# Designing a minibinder for a PE-PGRS family protein

The target is a PE-PGRS family protein from Nocardiaceae, possibly a single domain of it.

Target sequence: METRKPESSTDLEAAIKVVSQAEPEPIREHWAEIGGVRYPPKQAYQLISNLPRSSFTSHTALARLRGIGFTTSVYQTRIGEKQTETDANPGAPRGDYTHLSASFSTLLEFLTTNELTEHLSAAESAFAGSGTTGCADTVERFHFSEDLLDAALAVRQHVGRLNDVIHATVIARCLPLILEPGETVTVRPSLGAGNDPSRPFDVETDRRIAEFKVSQWKGADTMRKRGVFADLVHLALDPTERRAQMFVVGSLPKKFLVASQATAEWALGRSSPHTRRRFEEKFGPAAQFTIAEFTSGPAAHIEIIDIATLVPSLGLADELL

Starting minibinder: MEYDWFKNPTLLAYLKIEKDGKPYEVHFYENKRGELVITASDKDNEKDTEEFDTLEEFYEWLK

Computed backbone of the complex, before any changes:
């Protein structure tokens, strides 16, 4: 069985031929347009990929079909671009809010009706020793529906936006508290974080550079650990010798940076080649530093500040959303 | 830092598992491009973190 995805215009034409031989099944909410005809995404992708429909979701199918080059419906919040189950009502603002609200309600009903840990434990016991029919029965009994999965994926699409809103709001509320008289913000702040090379730091003023790490850690959170170290490195790489600050939530980030015996090489393992080269050019091989050694040596001038010391009423708890 | 496209990833899932008698904490991360990374961390030795770019790699590691 070939699992290779189509990658060319010839692959696109072959995909159209395969899918067009099938009658489109009823479209519930999402669609892919193939040869001028709209199909449910799972039907279309199953026909193209030869993968069982149970091995992927509508969200995955849409992404793959777009990658091939097909026009599809999307999970999005912009009014007027959302496709409904029918194309007879394009762009209605209430339709967009109703869909997202329904997704929140479906997910919240599942989570509030069940204590999740107990629910999952009971489902695990029900799956044990089951064959295909018993597993299908358990899926139904415990409400692991496709609608639940699609709702969770739709809400998850906006979790990144929620994190950006939290990040932006924390920075915005902190700015009037940290700026000194006469200090001015000199570069438009990077409120959404990410991939703008013209803004290497979250905040730059005429007196300081600053990074904000506001994500909650979950256990031995490798990527959060690496992220906070990478920001420490970026602050330490600044050649201007400006006052450098890292604002964090809670005590765990500073405890990690001060005490970890992992190497800087491990910590930068998912950083860009550019970041790794800059580190080595200025400080030497990353494998020769522990994180703690880097923090107390090259980064010793960088202030690590718990946001709660600025705004005690923001005392953050390790809570799920 | 445009080149750090796994900067500030979304945590999709967090699990505690046991494999071959050893406890692991497994995190599923997704970047803003929808690309996945999975880490299986040994809480007692950070350098013994296993990393996977696909669910298939993770499943193969689980056996």
């Amino acid at each position: 069985m070939e699992t290779r995805k189509p990658e060319s215009s010839t692959d696109l034409e072959a995909a159209i031929k395969v899918v067009s031989q099938a009658e489109p099944e009823p479209i519930r909410e999402h669609w892919a347009e193939i040869g001028g005809v709209r199909y449910p995404p799972k039907q279309a992708y199953q026909l193209i990929s030869n993968l069982p429909r149970s091995s992927f979701t509508s969200h995955t199918a849409l992404a793959r079909l777009r990658g091939i080059g097909f026009t599809t419906s999307v999970y999005q919040t912009r009014i007027g671009e959302k496709q409904t189950e029918t194309d007879a009502n394009p762009g209605a603002p209430r339709g967009d809010y109703t869909h997202l609200s329904a997704s929140f309600s479906t997910l919240l009903e599942f989570l509030t009706t069940n204590e999740l840990t107990e629910h999952l434990s009971a489902a695990e016991s029900a799956f044990a020793g089951s064959g295909t029919t018993g597993c299908a029965d358990t899926v139904e009994r415990f409400h692991f529906s496709e609608d639940l999965l699609d709702a969770a994926l739709a809400v998850r699409q906006h979790v990144g936006r929620l994190n950006d809103v939290i990040h932006a709001t924390v920075i915005a509320r902190c700015l009037p508290l940290i700026l000194e008289p006469g200090e001015t913000v000199t570069v438009r702040p990077s409120l959404g974080a990410g991939n703008d090379p013209s803004r290497p730091f979250d905040v730059e003023t005429d007196r300081r550079i600053a990074e904000f790490k506001v994500s909650q850690w979950k256990g031995a959170d490798t990527m959060r650990k690496r992220g906070v170290f990478a920001d420490l490195v970026h602050l330490a790489l600044d050649p201007t010798e400006r006052r450098a600050q890292m604002f964090v939530v809670g005590s765990l980030p500073k405890k990690f940076l001060v005490a970890s015996q992992a190497t800087a090489e491990w910590a930068l393992g998912r950083s860009s080649p550019h970041t790794r080269r800059r580190f080595e050019e200025k400080f030497g091989p990353a494998a020769q530093f522990t994180i703690a050694e880097f923090t107390s040596g090259p980064a010793a001038h960088i202030e690590i500040i718990d946001i709660a010391t600025l705004v005690p009423s923001l005392g953050l708890a390790d809570e799920l959303l | 830092m445009e080149y750090d496209w796994f900067k500030n990833p979304t945590l999709l899932a967090y699990l505690k598992i046991e494999k071959d008698g050893k406890p692991y904490e497994v995190h599923f991360y997704e970047n803003k491009r929808g690309e996945l990374v999975i880490t299986a961390s040994d809480k007692d030795n950070e350098k013994d973190t296993e990393e996977f770019d696909t669910l298939e790699e993770f499943y193969e590691w689980l056996k």

Every structure and binding outcome described here is computed rather than measured.

## Around the target's Met223 and Lys218

Round 1 tries V37L in the binder's third strand, where Val37 only grazes the target's Met223 and Arg270. The variant is predicted to be a better binder than the starting design and becomes the parent sequence. Leu37 rests against both residues, although binder Ser41 loses its hydrogen bond to target Thr222. Leucine's extra reach probably fills space that valine leaves open.

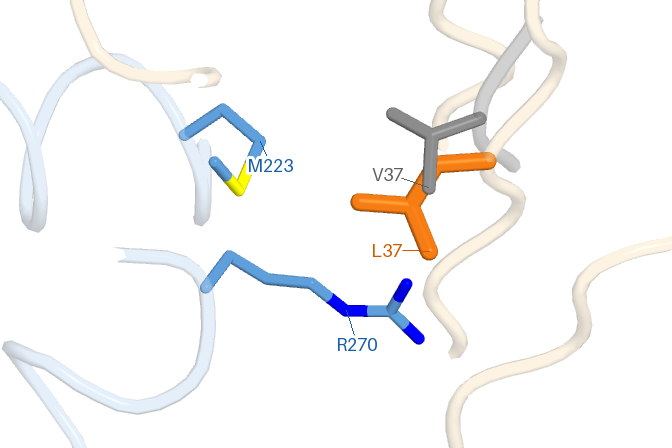
V37L beside the target's Met223 and Arg270, with the old side chain gray, the new one orange and target residues blue. In every panel, a dashed line is a polar contact in that particular model; only those that persist from model to model count as bonds in the text.

Round 2 makes H27N in the second strand. His27 hydrogen-bonds to the backbone of target Lys218 and lies against Ala220 and Asp221. Swapped into the parent sequence, the change severely impairs predicted binding and is dropped. No reliable placement emerges for the binder. Asparagine can form hydrogen bonds, but may lack the reach and flat surface of the histidine ring.

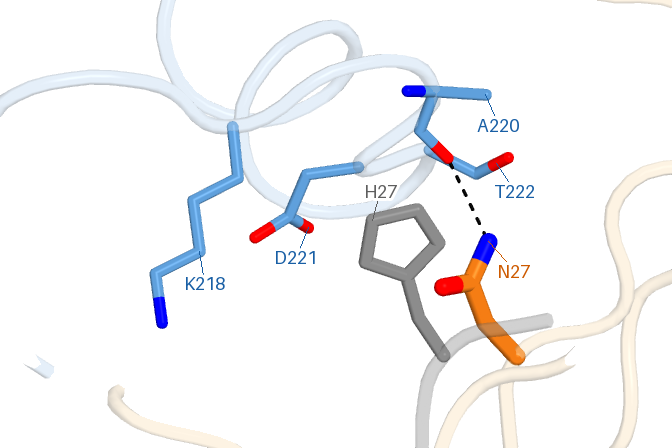
H27N with the target's Lys218, Ala220, Asp221 and Thr222.

Round 3 tests N8K. Binder loop residue Asn8 hydrogen-bonds to the target's Ser215 and Ala193 backbone. Predicted binding falls sharply, so Asn8 stays. The binder's position again becomes uncertain. A long, positive lysine plausibly cannot reproduce the close hydrogen bonding of a compact amide.

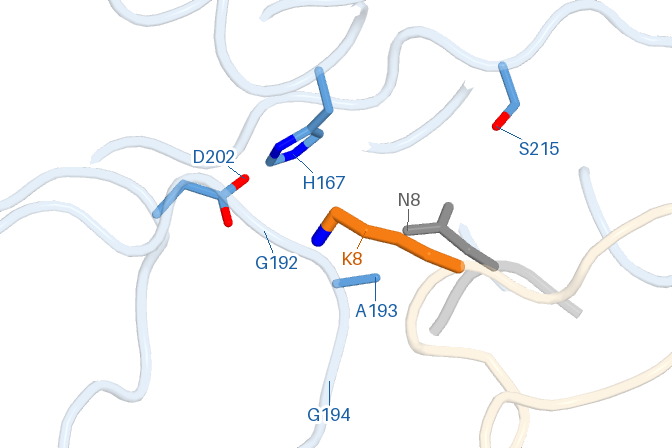
N8K among target residues including Ala193, Gly194 and Ser215.

## The target's Trp266 patch and Lys218 loop

Round 4 reverses a loop charge with K47E, where Lys47 just brushes the target's Trp266. The modelled grip tightens, and the variant becomes the parent sequence. Glu47 settles against target Ala262, Thr263 and Trp266, hydrogen-bonding to the side chain and backbone of Thr263. Binder Ser41 also regains its bond to target Thr222. The likely advantage is that a carboxylate accepts hydrogen bonds, which lysine's amino group cannot.

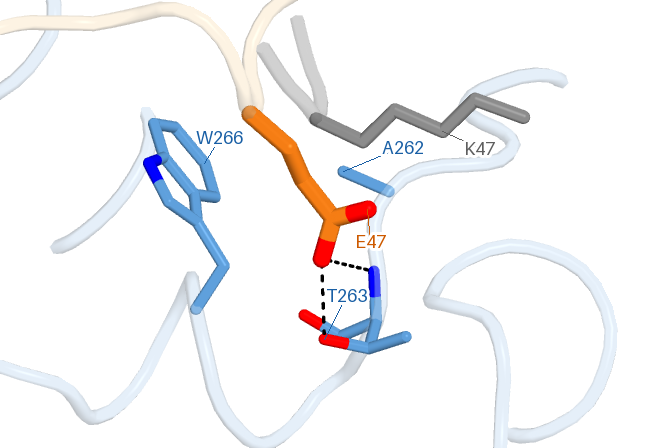
K47E with the target's Ala262, Thr263 and Trp266.

Round 5 makes H27N with Glu47 now present. His27 still bonds to the backbone of target Lys218 and touches Ala220 and Asp221. The predicted association is far weaker than in the parent sequence, so histidine remains. Asn27 bonds to the Ala220 backbone instead, while binder Leu11 and Tyr14 leave target Lys218, and binder Asn8 no longer rests on target Ala193. This suggests that the histidine helps position its neighbors.

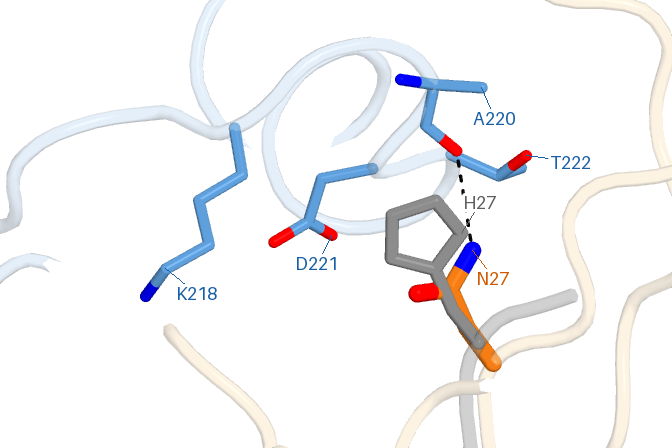
H27N near the target's Lys218, Ala220, Asp221 and Thr222.

## Charged contacts and the first loop

Round 6 combines D4T, K32L and E51I. Binder Asp4 lightly touches target Asn195, Lys32 forms a salt bridge with target Asp164, and Glu51 pairs with target Arg226 and Arg270. One would expect this variant to bind much more weakly than the parent sequence, and it is discarded. It has no dependable bound arrangement. Replacing charge partners with hydrocarbon is a plausible cause, but no single change can be blamed.

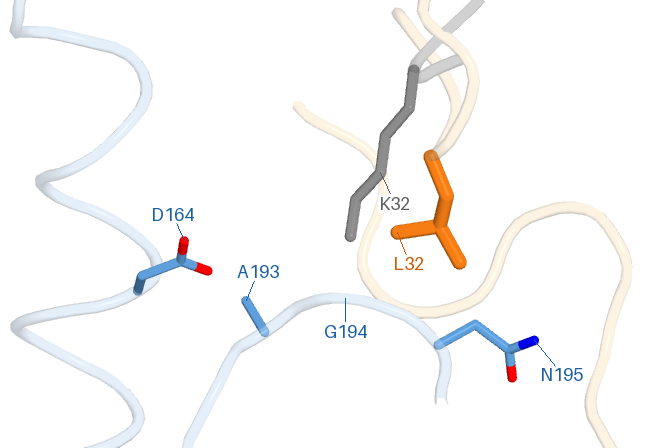
K32L with the target's Asp164, Ala193, Gly194 and Asn195.

Round 7 tries K7E, where binder loop residue Lys7 skims the target's Ala193, Gly194 and Lys213. The variant is predicted to be about as good a binder as the parent sequence, which is retained. Glu7 hydrogen-bonds to target Asn195, but binder Tyr3 stops resting on that residue. The gain and loss may cancel.

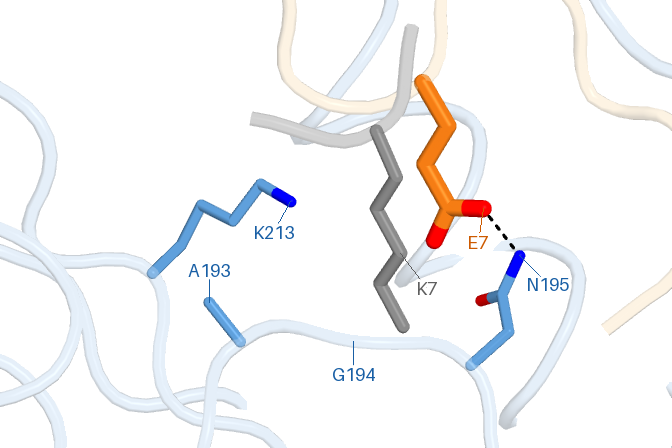
K7E beside the target's Ala193, Gly194, Asn195 and Lys213.

## The second strand and the amino terminus

Round 8 joins E25P, E30Q and E35Q. Binder Glu25 lies against target Ala220 and hydrogen-bonds to its backbone, while Glu30 and Glu35 make no lasting contact. Together the changes impair predicted binding and are dropped. Pro25 only grazes Ala220, and the glutamines stay out of contact. Binder Trp5 and Phe6 gain contacts with target Arg270 and Gly227, respectively, but binder Tyr3, Leu11 and His27 lose contacts. Proline, which is rigid and lacks a backbone NH, may disturb the strand, though its effect is not isolated.

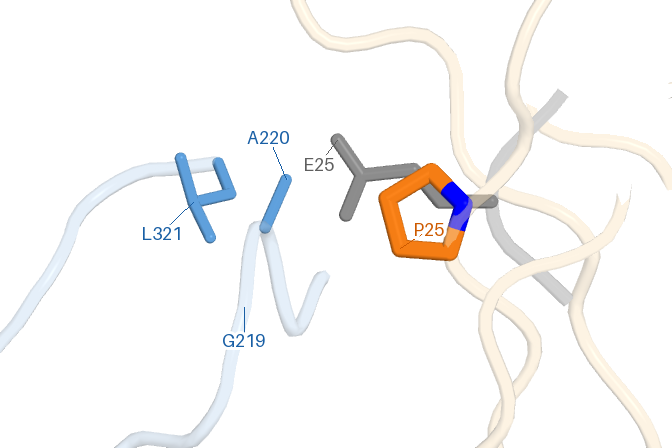
E25P with the target's Gly219, Ala220 and Leu321.

Round 9 brings E2D, T10E and E25D. Binder Glu2 brushes target Ser271 and Pro273, first-strand Thr10 rests on target Val159, and Glu25 holds target Ala220. Predicted binding improves, and all three changes enter the parent sequence. The binder shifts, with Asp2 touching target His274, bonding to its backbone and forming a salt bridge with Arg277. Glu10 only skims target Val159, Gly160 and Arg224, while Asp25 keeps the Ala220 contacts.

Elsewhere, binder Lys7 gains a salt bridge with target Asp231, while binder Asn8 and Tyr29 rest less closely on target Ala193 and Asp221. The new charge pairs may explain the improvement, but the credit belongs to the set.

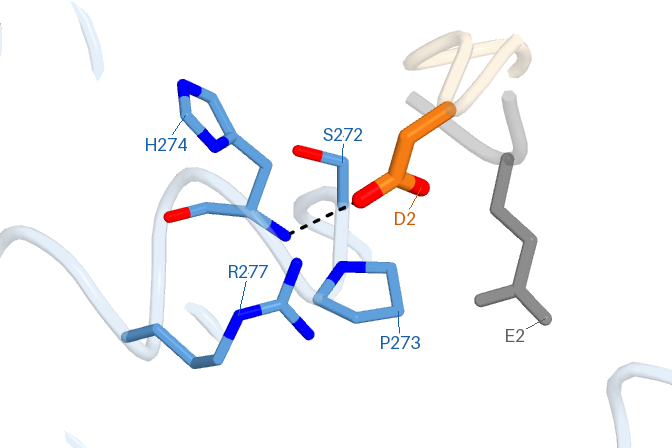
E2D with the target's Ser272, Pro273, His274 and Arg277, the old binder laid onto the new pose.

## The binder's outer surface

Round 10 tests E50N in the fourth strand, where Glu50 has no consistent target partner. The modelled grip neither tightens nor loosens appreciably, so Glu50 stays. Asn50 finds no partner either, which probably explains the tolerance, although binder Ser41 loses a hydrogen bond to the backbone of target Ala220.

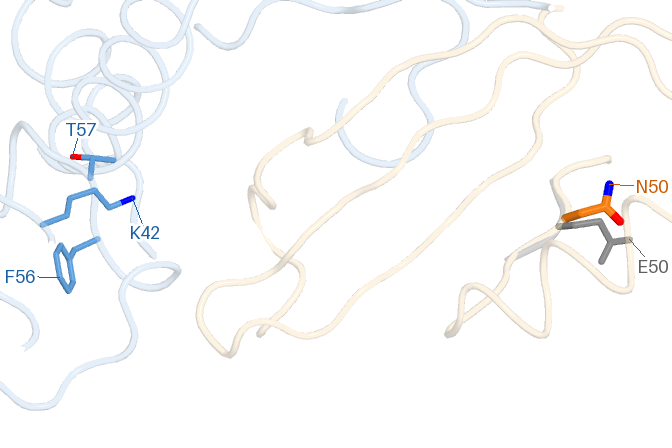
E50N with the target's Lys42, Phe56 and Thr57.

Round 11 makes P23D at a second-strand position clear of the target. The predicted association is about as strong as in the parent sequence, and the change is not kept. Asp23 also stays clear, presumably leaving its charge in solvent. Binder Ser41 gains contact with target Ala220, while binder Glu47 eases away from target Thr263.

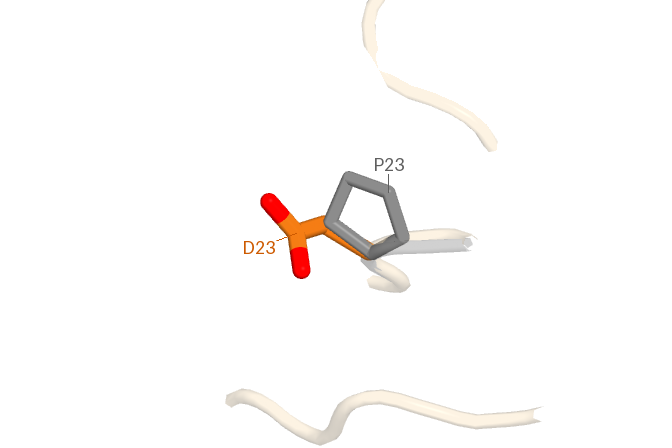
P23D, with no target residue close enough to be drawn.

## Around the target's Arg270

Round 12 tries D53N, where binder loop residue Asp53 forms a salt bridge with target Arg270. One would expect the variant to bind about as tightly as the parent sequence, which stands. Asn53 hydrogen-bonds to Arg270, suggesting that a neutral polar partner suffices here. Binder Ser41 gains contact with target Ala220, and binder Asp2 loses its bond to the backbone of target His274.

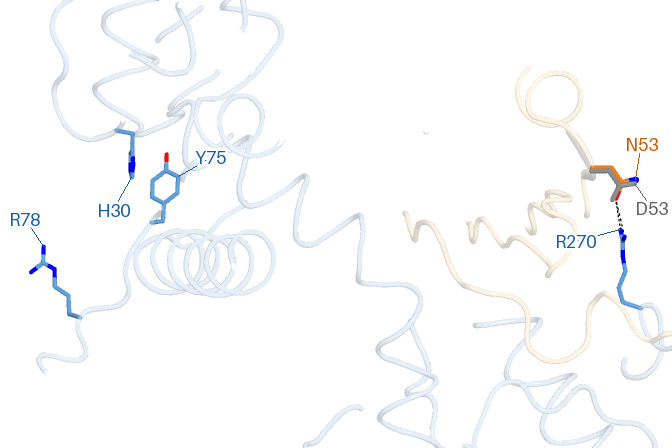
D53N with the target's His30, Tyr75, Arg78 and Arg270.

Round 13 adds a hydroxyl with F6Y. Binder loop residue Phe6 makes only glancing contact with target Met223 and Arg270. The variant is predicted to be roughly as good a binder as the parent sequence and is not adopted. Tyr6 lies against target Gly227, Ala230 and His234, hydrogen-bonding to the histidine. However, binder Lys7 loses its salt bridge with target Asp231, and binder Glu47 eases off target Thr263, which may offset the gains.

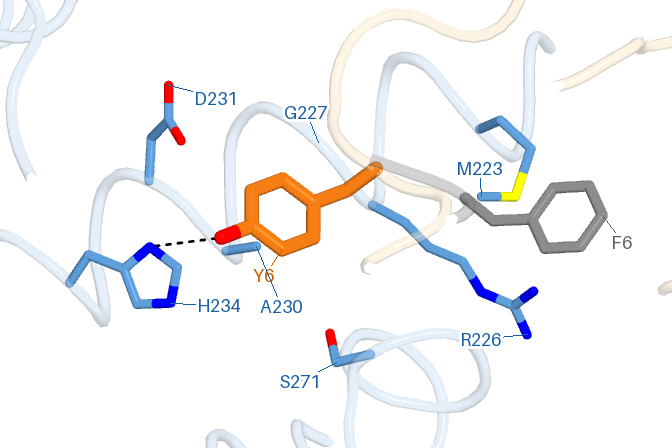
F6Y near target residues including Met223, Gly227, Ala230 and His234, the old binder laid onto the new pose.

Round 14 tests T54Q, at a binder loop position with no regular target contact. The change leaves predicted binding essentially unaltered, so Thr54 remains. Gln54 is likewise unengaged. Binder Asp2 lets go of target His274 and binder Glu47 eases off target Thr263, so these contacts may individually matter little.

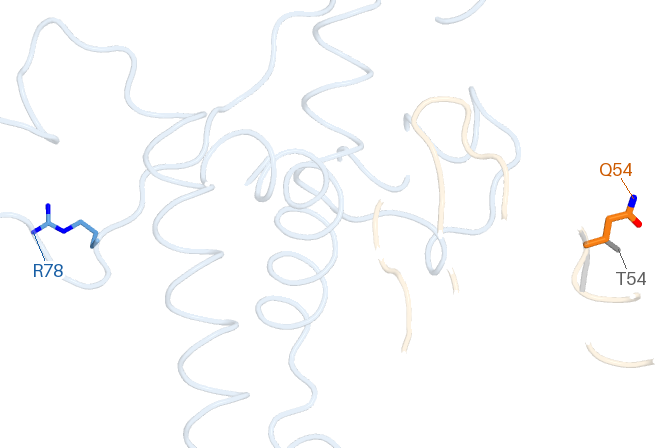
T54Q with the target's Arg78.

Round 15 shortens a fourth-strand side chain with E51D. Binder Glu51 forms salt bridges with target Arg226 and Arg270. Predicted binding is reduced, and Glu51 stays. Asp51 keeps those bridges and also rests against Arg270, but binder Asp2 and Ser41 lose hydrogen bonds to the backbones of target His274 and Ala220. Similar losses were tolerated earlier, so the contacts do not fully explain the result. The shorter acid may pull the binder out of its preferred position.

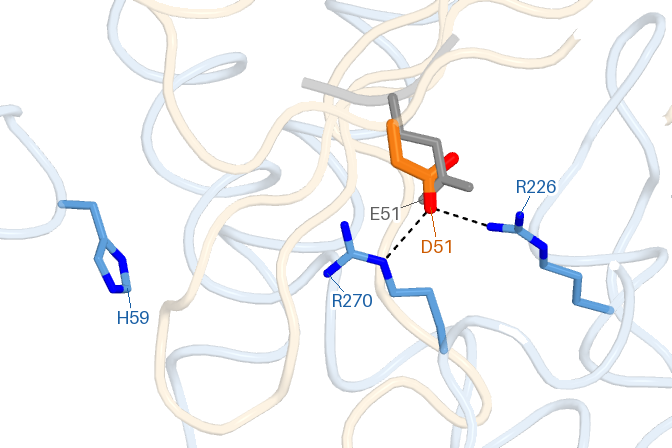
E51D with the target's His59, Arg226 and Arg270.

## What the target wants from a binder

The best design is the round 9 variant, carrying E2D, T10E, E25D, V37L and K47E. It is predicted to bind far better than the starting design, with a confidently modelled interface.

Final sequence: MDYDWFKNPELLAYLKIEKDGKPYDVHFYENKRGELLITASDKDNEEDTEEFDTLEEFYEWLK

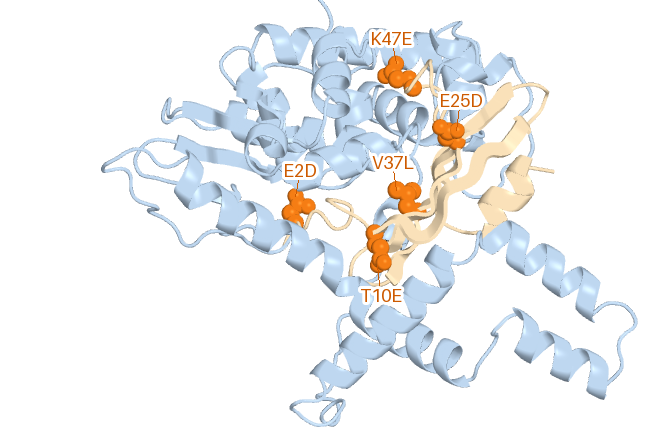
The final complex, with the target pale blue, the binder pale orange and side chains that differ from the start as orange spheres.

The predictions favor a binder sheet fitted against the target's stretch from Lys218 to Met223. Binder His27 supplies a ring that also hydrogen-bonds, supported by Leu11, Tyr14, Asp25, Tyr29, Thr39 and Ser41. Leucine suits position 37, against target Met223 and Arg270. Position 8 favors compact, neutral asparagine over lysine.

Around this center, the models favor well-placed acids. Binder Glu46 pairs with target Lys225, Glu47 accepts hydrogen bonds from target Thr263, and Glu51 meets target Arg226 and Arg270, where glutamate's length is preferred. Binder Asp2 reaches target Arg277, and Lys32 complements target Asp164, though neither is tested alone. Binder positions 6, 7, 23, 50, 53 and 54 tolerate the substitutions tried without a predicted benefit.

The predictions argue against asparagine at binder position 27, lysine at 8 and aspartate at 51. Proline at 25 and hydrophobic replacements at 32 and 51 also deserve caution, although they appear only in combined changes.